Q: Let's work through a nanobody aimed at Regulator of ribonuclease activity B. The target chain, possibly one domain of the protein, is: MKDQIRLAQQDTSTIIEELLEDGSDPHALYIIEHHISSQHFDKLEKVAVEAYKLGYEATDPDEDIDDAGNVIIAFDIVTESLLNAELINAQIAEIIALTTQFGVTYDGWGTYFEDGNDNDFDEAELMETLH
The starting nanobody is: QVQLVETGGGLVQAGGSLRLSCAASGSTYRIRAMGWFRQAPGKEREFVATIHLRSGITYYADSVKGRFTISRDNGKNMVYLQMHSLKPEDTAIYYCAATKGHYGPRRRHYDYWGQGTQVTVSS

Backbone model:
């Protein structure tokens, strides 16, 4: 678990530097999406319940096919956060503790690019797709 | 292991319309967004449009707003670019792109790329 968390956190500062260099607003709140997956839906549900208790939201699950041809189920654990390495790394550590506890895979995180300009992106509409 | 294949390019008269398609295959369950870029001869690849696959929210370059529409299939594996009111300056190779991470208008936001499809707009 300690090594998994360190590896998952190692690129956060570089990713944030690239987003800021590309013009992301450092003072905006971003929707941070932590992707998790498993072949076992019941394990994913347990993670979602514990994440909800910690203040996160979860998307509806998706079914898909992995590289080996097996059915895999996935959803995002979602929160609003400043684009800040300490905050995002804390989220990573917290979610990996849950995924390790229940035996599911942590697949990384992502966010929408926010540049502070007048964009068509509707953050409120995105939040409405969450549960 | 994501593969992207563009179709629908071709020759069209100015003022005409064209629809491009992009099919994603392989390990697609973690694709967060798909988009379109284009490259005219002697120019750098430039952003056209992107769509967040789960929400359907879209983002466009200013040069195509009101003329181009990006959309997705309900299965998340197909993305379309509907182009109207085409101009000779829209002539380019159009590339489909996808990301599993963050997404936006920059080329480096995208992890996967198609081979491109040619769009030629004649006067």
């Amino acid at each position: 678990m300690k090594d998994q968390i360190r590896l998952a956190q190692q690129d956060t500062s570089t990713i944030i530097e690239e987003l800021l260099e590309d013009g992301s607003d450092p003072h905006a709140l971003y929707i941070i999406e932590h992707h998790i997956s498993s072949q076992h839906f019941d394990k994913l549900e347990k993670v979602a319940v514990e994440a909800y208790k910690l203040g996160y939201e979860a998307t509806d699950p998706d079914e898909d096919i992995d590289d080996a041809g097996n059915v895999i189920i996935a959803f995002d654990i979602v929160t609003e956060s400043l684009l800040n390495a300490e905050l995002i790394n804390a989220q990573i550590a917290e979610i990996i503790a849950l995924t390790t506890q229940f035996g599911v895979t942590y697949d990384g995180w992502g966010t929408y690019f926010e540049d502070g300009n007048d964009n068509d992106f509707d953050e409120a509409e995105l939040m409405e797709t969450l549960h | 292991q994501v593969q992207l294949v563009e179709t629908g390019g071709g020759l069209v008269q100015a003022g005409g319309s064209l629809r491009l398609s992009c099919a994603a295959s392989g390990s697609t369950y973690r694709i967060r967004a798909m988009g379109w870029f284009r490259q005219a001869p002697g120019k750098e690849r430039e952003f056209v449009a992107t769509i967040h696959l789960r929400s359907g929210i879209t983002y466009y370059a200013d040069s195509v707003k009101g003329r181009f529409t990006i959309s997705r299939d309900n299965g998340k594996n197909m993305v379309y670019l509907q182009m109207h009111s085409l101009k000779p300056e829209d002539t380019a190779i159009y590339y489909c792109a996808a990301t599993k991470g963050h997404y936006g208008p920059r080329r480096r936001h995208y992890d996967y790329w198609g081979q491109g499809t040619q769009v030629t707009v004649s006067s």
Residue numbers simply count along each chain. How does the starting design sit?

A: Everything here is computed, not measured: the complexes are predicted structures, and binding effects are judged from how good their interfaces look. The target face is strongly acidic, with a few greasy patches. In the binder's CDR1, Y29 rests against target D64, I72 and A74, while R30 pairs with D107 and R32 with E33 and D76. In CDR2, H52 hydrogen-bonds to E33, R54 forms salt bridges with D62 and D76, and I57 lies against F121 and L126. In CDR3, H102 meets I15, L19 and T111, the backbone of Y103 pairs with T111 and F113, and R106 and R108 reach the acidic stretch around E18 and D22.

Q: Take the first variant, with R30->T in CDR1 and G104->H in CDR3. What happens?

A: It is predicted to bind worse, so the starting design remains the current lead. There, R30 makes a salt bridge with target D107, and G104 only grazes F113. The model gives neither new side chain a dependable position, so their contacts are unknown. Losing a positive charge opposite D107 probably hurts, but H104 arrives at the same time and may share the blame.

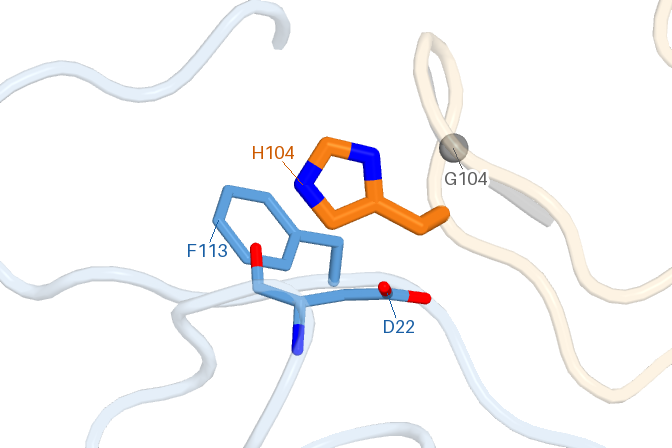
Close-up of G104->H, with the old side chain in gray, the new one in orange and target residues D22 and F113 in blue. These views use one predicted model apiece and draw its polar contacts as dashes; the text counts only contacts that most of the models share.

Q: Next, Y29->F in CDR1 with S55->R in CDR2?

A: This variant scores level with the current lead, which stays in place. F29 still lies against target D64 and I72, but the backbone hydrogen bond to D64 and the contact with A74 are gone. S55 has only light contact with L126 and T129; R55 lies against E33 and L126 and forms a salt bridge with E33. Neighboring R54 loses its packing against T59. The new charge pairing may offset what CDR1 gives up.

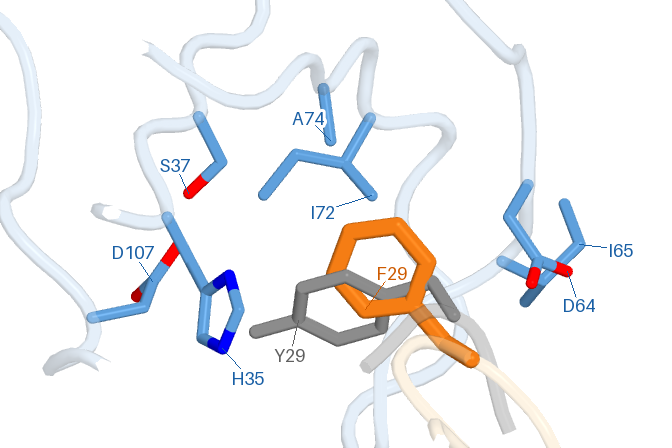
Close-up of Y29->F, with target residues H35, S37, D64, I65, I72, A74 and D107.

Q: What about T58->H in CDR2 together with Y103->F in CDR3?

A: The modelled interface improves greatly, and this variant becomes the current lead. The edited positions don't show why. H58 touches target N119, F121 and D122 as lightly as T58 touched D120 and F121. F103 keeps its place against Y112 but loses the backbone pairing with T111 and F113. The binder also shifts: S27 gains hydrogen bonds to D67, and the backbone of Y29 gains one to H35, while R108 loses its salt bridge with D22. The contacts can't divide the credit between the two replacements.

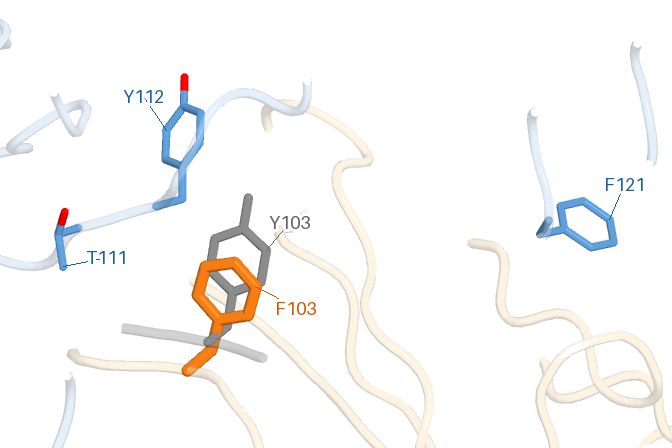
Close-up of Y103->F, with target residues T111, Y112 and F121.

Q: From that lead, S27->N and Y29->M, both in CDR1?

A: It ranks far worse, and the current lead stands. S27 hydrogen-bonds to the side chain of target D67 and to the backbone of I65 and D67; N27 keeps only the side-chain bond. At 29, the backbone bond to H35 disappears, though the one to D64 survives, and M29 packs against D64 and A74 instead of D64, D66 and I72. CDR3 regains its backbone pairing with T111 and F113, evidently without making up the difference. The thinner polar network in CDR1 is a plausible cause.

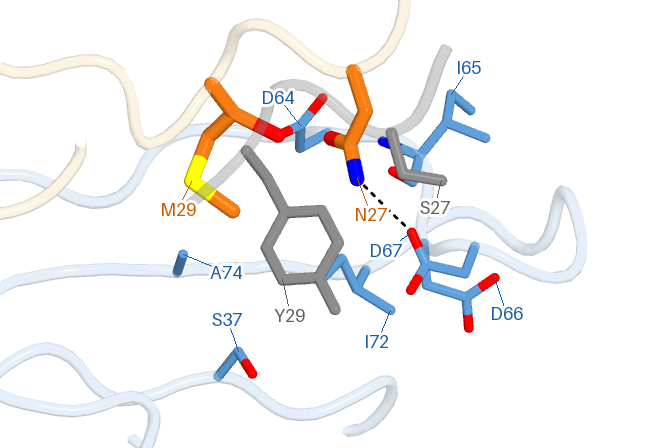
Close-up of Y29->M and S27->N, with target residues S37, D64, I65, D66, D67, I72 and A74.

Q: And Y29->L with R30->K?

A: This pair is expected to hurt, plainly though not drastically, so the lead is unchanged. K30 keeps both the packing and the salt bridge with target D107, as its positive charge would suggest. L29 finds good greasy contact with I72 and A74, alongside D62 and D64, but its backbone no longer bonds to H35. Y59 also loses a hydrogen bond to the backbone of F113. Those lost hydrogen bonds may explain the decline.

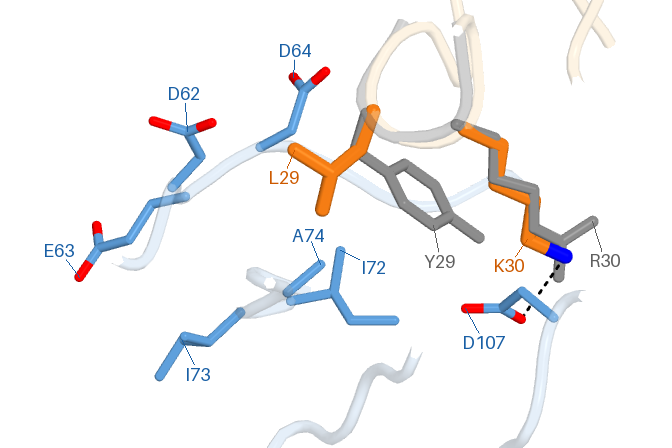
Close-up of Y29->L and R30->K, with target residues D62, E63, D64, I72, I73, A74 and D107.

Q: Now Y29->M again, this time with R106->K in CDR3?

A: The variant scores far below the current lead, which is kept. R106 packs against target E18 and D22 and forms salt bridges with E21 and D22. The model can't settle on where M29 or K106 goes, so there are no new contacts to compare. Lysine keeps the positive charge, so if K106 is at fault, charge alone is not what arginine supplies here.

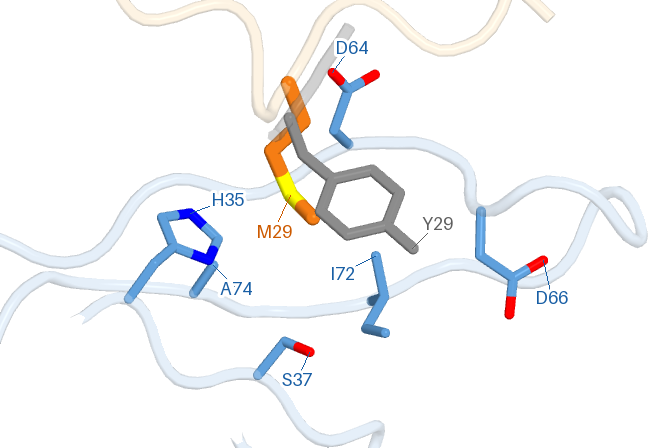
Close-up of Y29->M, with target residues H35, S37, D64, D66, I72 and A74.

Q: How does T28->N with Y29->V fare?

A: It is predicted to bind much worse, and the lead holds. T28 hydrogen-bonds to target D64 through both backbone and side chain; N28 merely brushes D64 and D67. V29 keeps a backbone bond to D64 but loses the one to H35 and all of the packing against D64, D66 and I72. As the binder moves, R32 swaps its salt bridge with E33 for packing against H35. Valine's small side chain probably fills too little of this site.

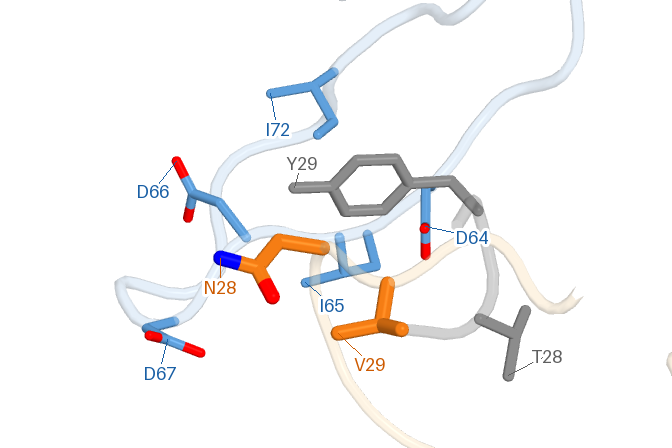
Close-up of Y29->V and T28->N, with the old binder laid onto the new pose and target residues D64, I65, D66, D67 and I72.

Q: Then S27->T with F103->Y, which restores the original tyrosine?

A: The modelled interface deteriorates sharply, so the current lead survives. Y103 itself looks well placed: its backbone pairs with target T111 and F113, and its side chain lies against T111 and Y112. T27, however, packs against D67 without the hydrogen bonds S27 had. The pose moves too, costing Y29 its backbone bond to H35 and R30 its packing against D107, while R32 turns to H35. The losses in CDR1 look likelier to matter than Y103, though the two replacements aren't separated.

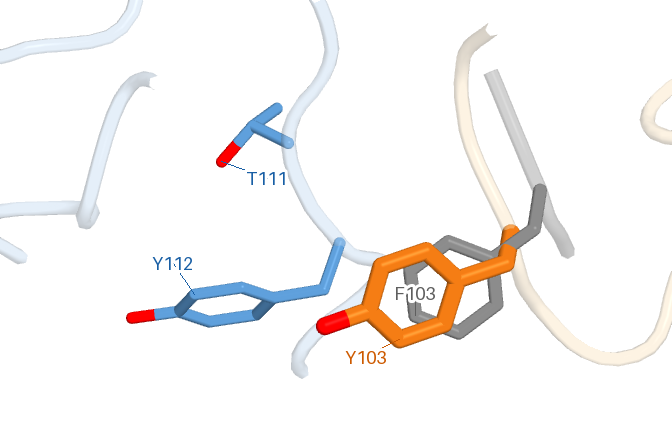
Close-up of F103->Y, with target residues T111 and Y112.

Q: Four replacements at once: Y29->L, R30->K, S55->G and R108->S?

A: This variant ranks better and becomes the current lead. L29 lies against target D62, I72 and A74 and keeps the backbone bond to H35, while K30 still pairs with D107. G55 has only light contacts where S55 packed against Y112, and S108 gives up a salt bridge with E18. Meanwhile I57 gains F121 and L126, and H58 gains D120. L29 and K30 without the other two ranked worse against this same lead, so adding G55, S108 or both turns the result around. A smaller residue at 55 may leave room for its CDR2 neighbors.

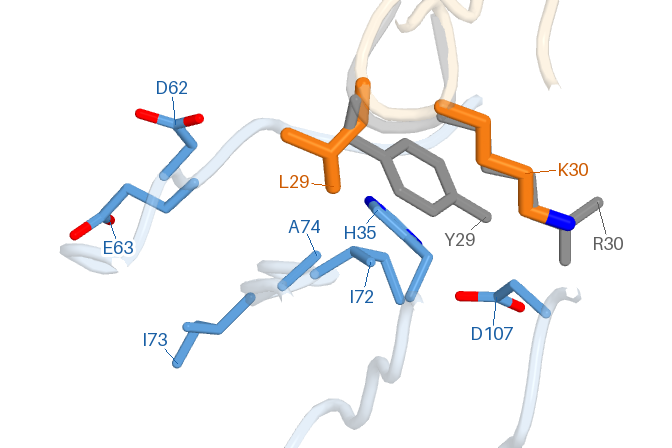
Close-up of Y29->L and R30->K, with target residues H35, D62, E63, I72, I73, A74 and D107.

Q: On that lead, G26->K at the start of CDR1, plus F103->Y?

A: It is expected to help, and it takes over as the current lead. K26 makes no lasting contact of its own, and Y103 has the same contacts as F103, including the backbone pairing with target T111 and F113. The visible gains lie elsewhere: S27 now hydrogen-bonds to D64 and packs against it, and H52 packs against E33. An extra positive charge near so acidic a surface may be favorable even without a direct partner.

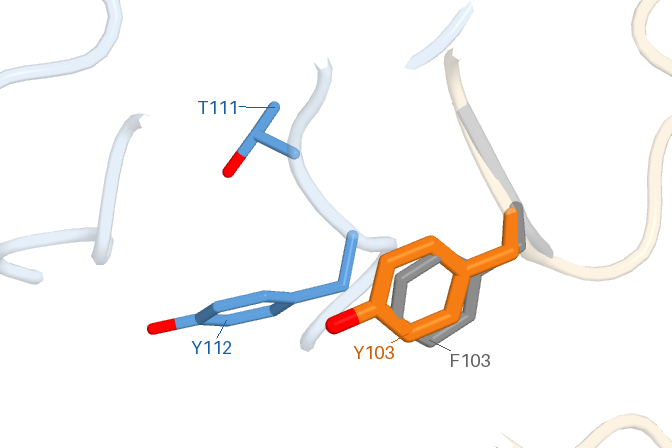
Close-up of F103->Y, with target residues T111 and Y112.

Q: What do L29->I and R106->K do?

A: Together they score far below the lead, which stays. L29 packs against target D62, E63, D64, I72 and A74, with a backbone bond to H35, and R106 forms salt bridges with E18, E21 and D22. Neither replacement is placed reliably, so the contacts can't say which one does the damage. Isoleucine is as greasy as leucine, so if I29 contributes, shape would matter as well as greasiness.

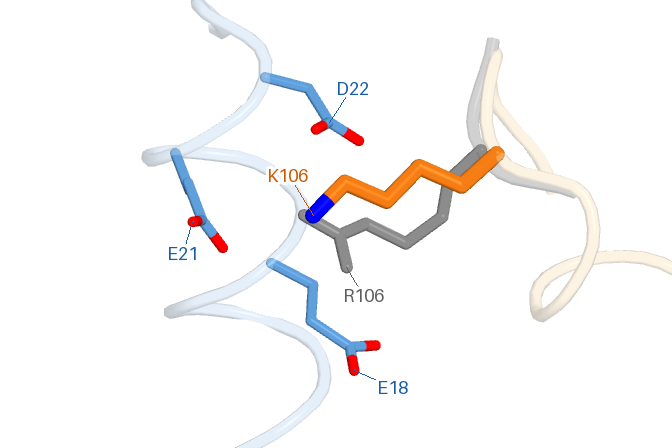
Close-up of R106->K, with the variant laid onto the earlier design's pose and target residues E18, E21 and D22.

Q: S27->R in CDR1 with G101->E in CDR3?

A: Predicted binding falls steeply, and the lead is retained. R27 finds no stable partner and forfeits the hydrogen bond to target D64. E101 does gain packing against W109 and a backbone bond to T111, but L29 loses H35, E63 and I72 as the binder shifts. Adding a negative charge to a binder facing an acidic target is a likely handicap.

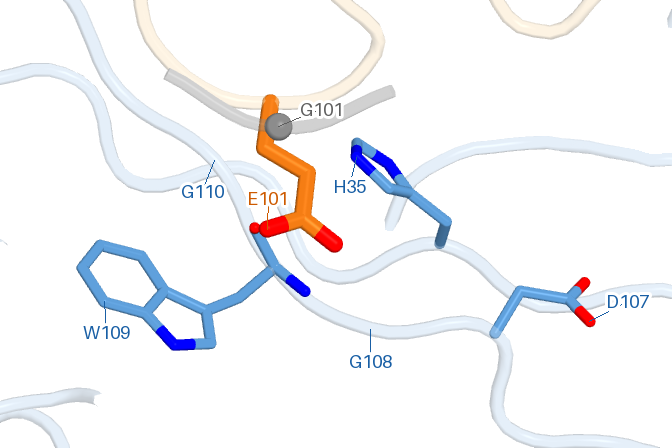
Close-up of G101->E, with target residues H35, D107, G108, W109 and G110.

Q: And R54->E in CDR2 with G101->Y?

A: This one also ranks much worse, leaving the lead as it was. R54 forms a salt bridge with target D62, whereas G101 only skims W109, G110 and T111. The variant's pose is too uncertain to read new contacts from. Putting a negative charge where R54 faced D62 should cause repulsion, but the bulky Y101 may also contribute.

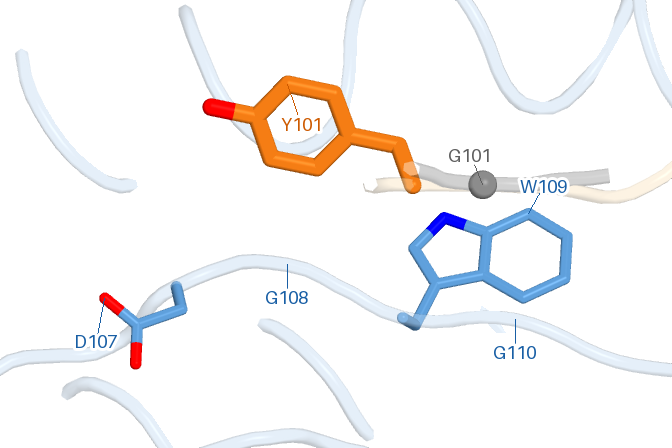
Close-up of G101->Y, with target residues D107, G108, W109 and G110.

Q: Another set of four: S27->N, T28->K, L29->H and H102->L?

A: The modelled interface is far poorer, so the lead remains. D64 on the target actually gains partners: K28 packs there with a backbone bond, and H29 bonds to it through both backbone and side chain. But H29 loses H35, D62 and E63, K30 loses D107, and R32 gives up its salt bridge with E33 for contacts with H35. L102 keeps I15 and G110 but not W109 or the hydrogen bond to the backbone of T111. Crowding contacts onto D64 doesn't seem to repay losses across the rest of the site.

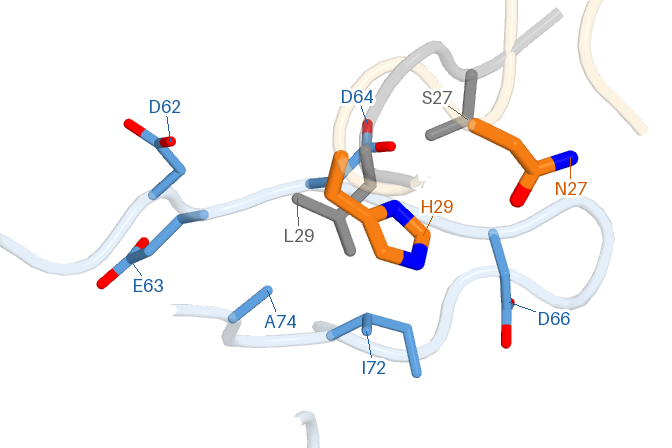
Close-up of L29->H and S27->N, with target residues D62, E63, D64, D66, I72 and A74.

Q: How about R54->H, Y59->E, R106->K and S108->D?

A: It is predicted to bind far worse, and the lead is unchanged. H54 only skims the target where R54 held D62. E59 bonds to Y112 but sits near the like-charged D118, and it loses Y59's contacts with F113 and D115. K106 bonds to the backbone of D22 and packs against F113, without R106's salt bridges. D108 lies near D22, another negative charge. The variant loses positive charge and gains negative charge against an acidic face, a likely reason for the drop.

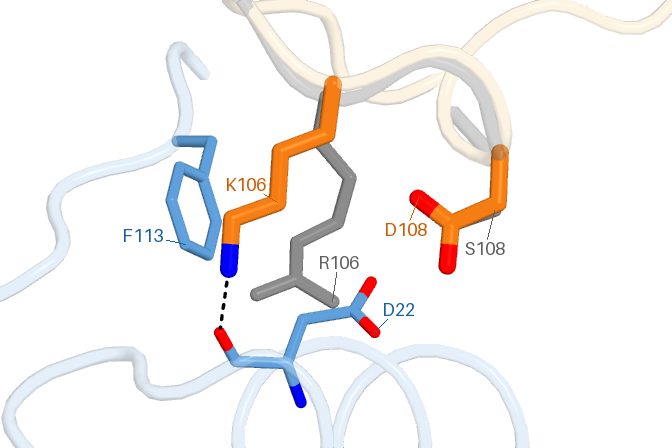
Close-up of R106->K and S108->D, with the old binder laid onto the new pose and target residues D22 and F113.

Q: Y103->P with R106->K, both in CDR3?

A: The pair is expected to hurt badly, so nothing is carried forward. Y103 pairs through its backbone with target T111 and F113 and packs against T111 and Y112. No trustworthy placement emerges for either new residue. Proline's backbone has less capacity for hydrogen bonding, which probably undermines that pairing, though K106 is present too.

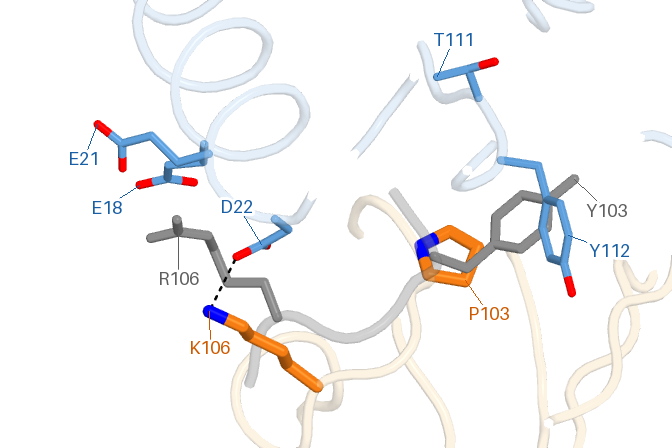
Close-up of R106->K and Y103->P, with target residues E18, E21, D22, T111 and Y112.

Q: I57->L in CDR2 and H102->L in CDR3?

A: This variant falls well below the lead, which stays. L57 keeps target F121 but loses Y112 and L126. L102 still meets I15 and G110 but loses W109 and the hydrogen bond to the backbone of T111, which a leucine side chain cannot make. CDR1 rearranges as well, with the backbone of L29 bonding to D64 instead of H35. The lost contacts at both edited positions fit the result without ranking their importance.

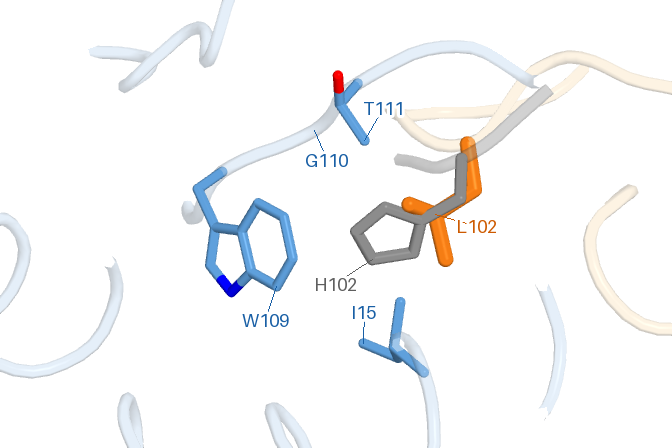
Close-up of H102->L, with target residues I15, W109, G110 and T111.

Q: And L29->S, R32->Q, H52->F and P105->G?

A: It ranks far worse, and the lead keeps its place. At stake are L29's greasy packing, R32's salt bridges with target E33 and D76, H52's hydrogen bond to E33 and P105's contact with F113. The model offers no dependable pose for the replacements. Neutral Q32 cannot form those salt bridges, a probable part of the loss, but four changes together hide each one's share.

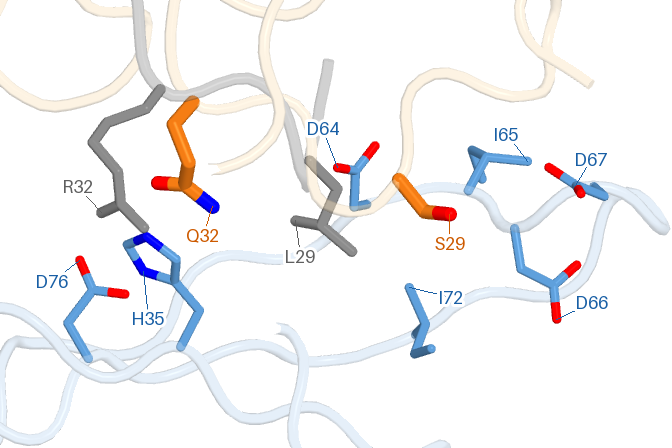
Close-up of L29->S and R32->Q, with target residues H35, D64, I65, D66, D67, I72 and D76.

Q: So which design finishes on top?

A: The one that brought in K26 and Y103. Relative to the start it carries G26->K, Y29->L, R30->K, S55->G, T58->H and R108->S, with Y103 back to its original identity. It is predicted to bind far better than the starting design, though whether it really binds is unknown. Its sequence is: QVQLVETGGGLVQAGGSLRLSCAASKSTLKIRAMGWFRQAPGKEREFVATIHLRGGIHYYADSVKGRFTISRDNGKNMVYLQMHSLKPEDTAIYYCAATKGHYGPRRSHYDYWGQGTQVTVSS

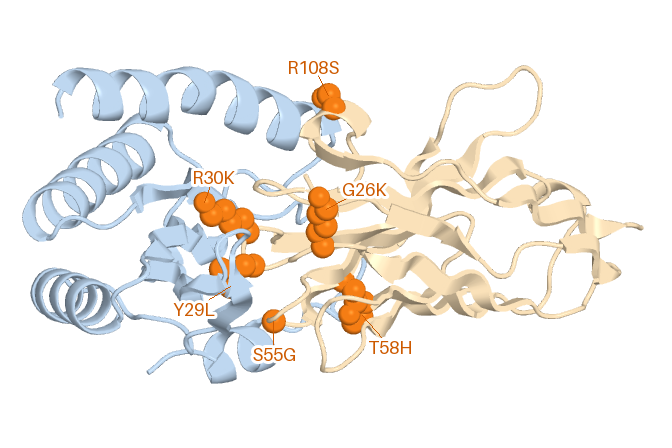
The whole final complex, with the target in pale blue, the binder in pale orange and the side chains that differ from the start as orange spheres.

Q: What, then, does this target want from a binder?

A: The predictions favor positive charge spread across the acidic face: K30 at D107, R32 at E33 and D76, R54 at D62, and R106 at E18, E21 and D22. Lysine keeps the contact at 30, but every variant with K106 ranks far worse, always with other changes, so arginine looks the safer choice there. More charge isn't automatically better: R27 fails in its pairing, and S108 appears in a winning set despite losing a salt bridge.

Between the charges, position 29 favors a side chain that covers I72 and A74 while its backbone holds H35. Leucine does this in the final design, but its benefit depends on the accompanying changes; methionine, valine, isoleucine, histidine and serine all appear in far worse variants. I57 suits the greasy patch at F121 and L126. H102 suits a spot that offers both packing and a hydrogen bond. Position 103 favors an aromatic residue with its backbone free to pair with T111 and F113; tyrosine and phenylalanine each appear in improved designs.

Small residues look best at 27 and 101, where serine and glycine outlast every replacement tried. The main things to avoid are negative charges facing the acidic surface and gains at one residue that pull the rest of the binder out of place. Most of these changes were tested in combination, so they are leanings rather than settled rules.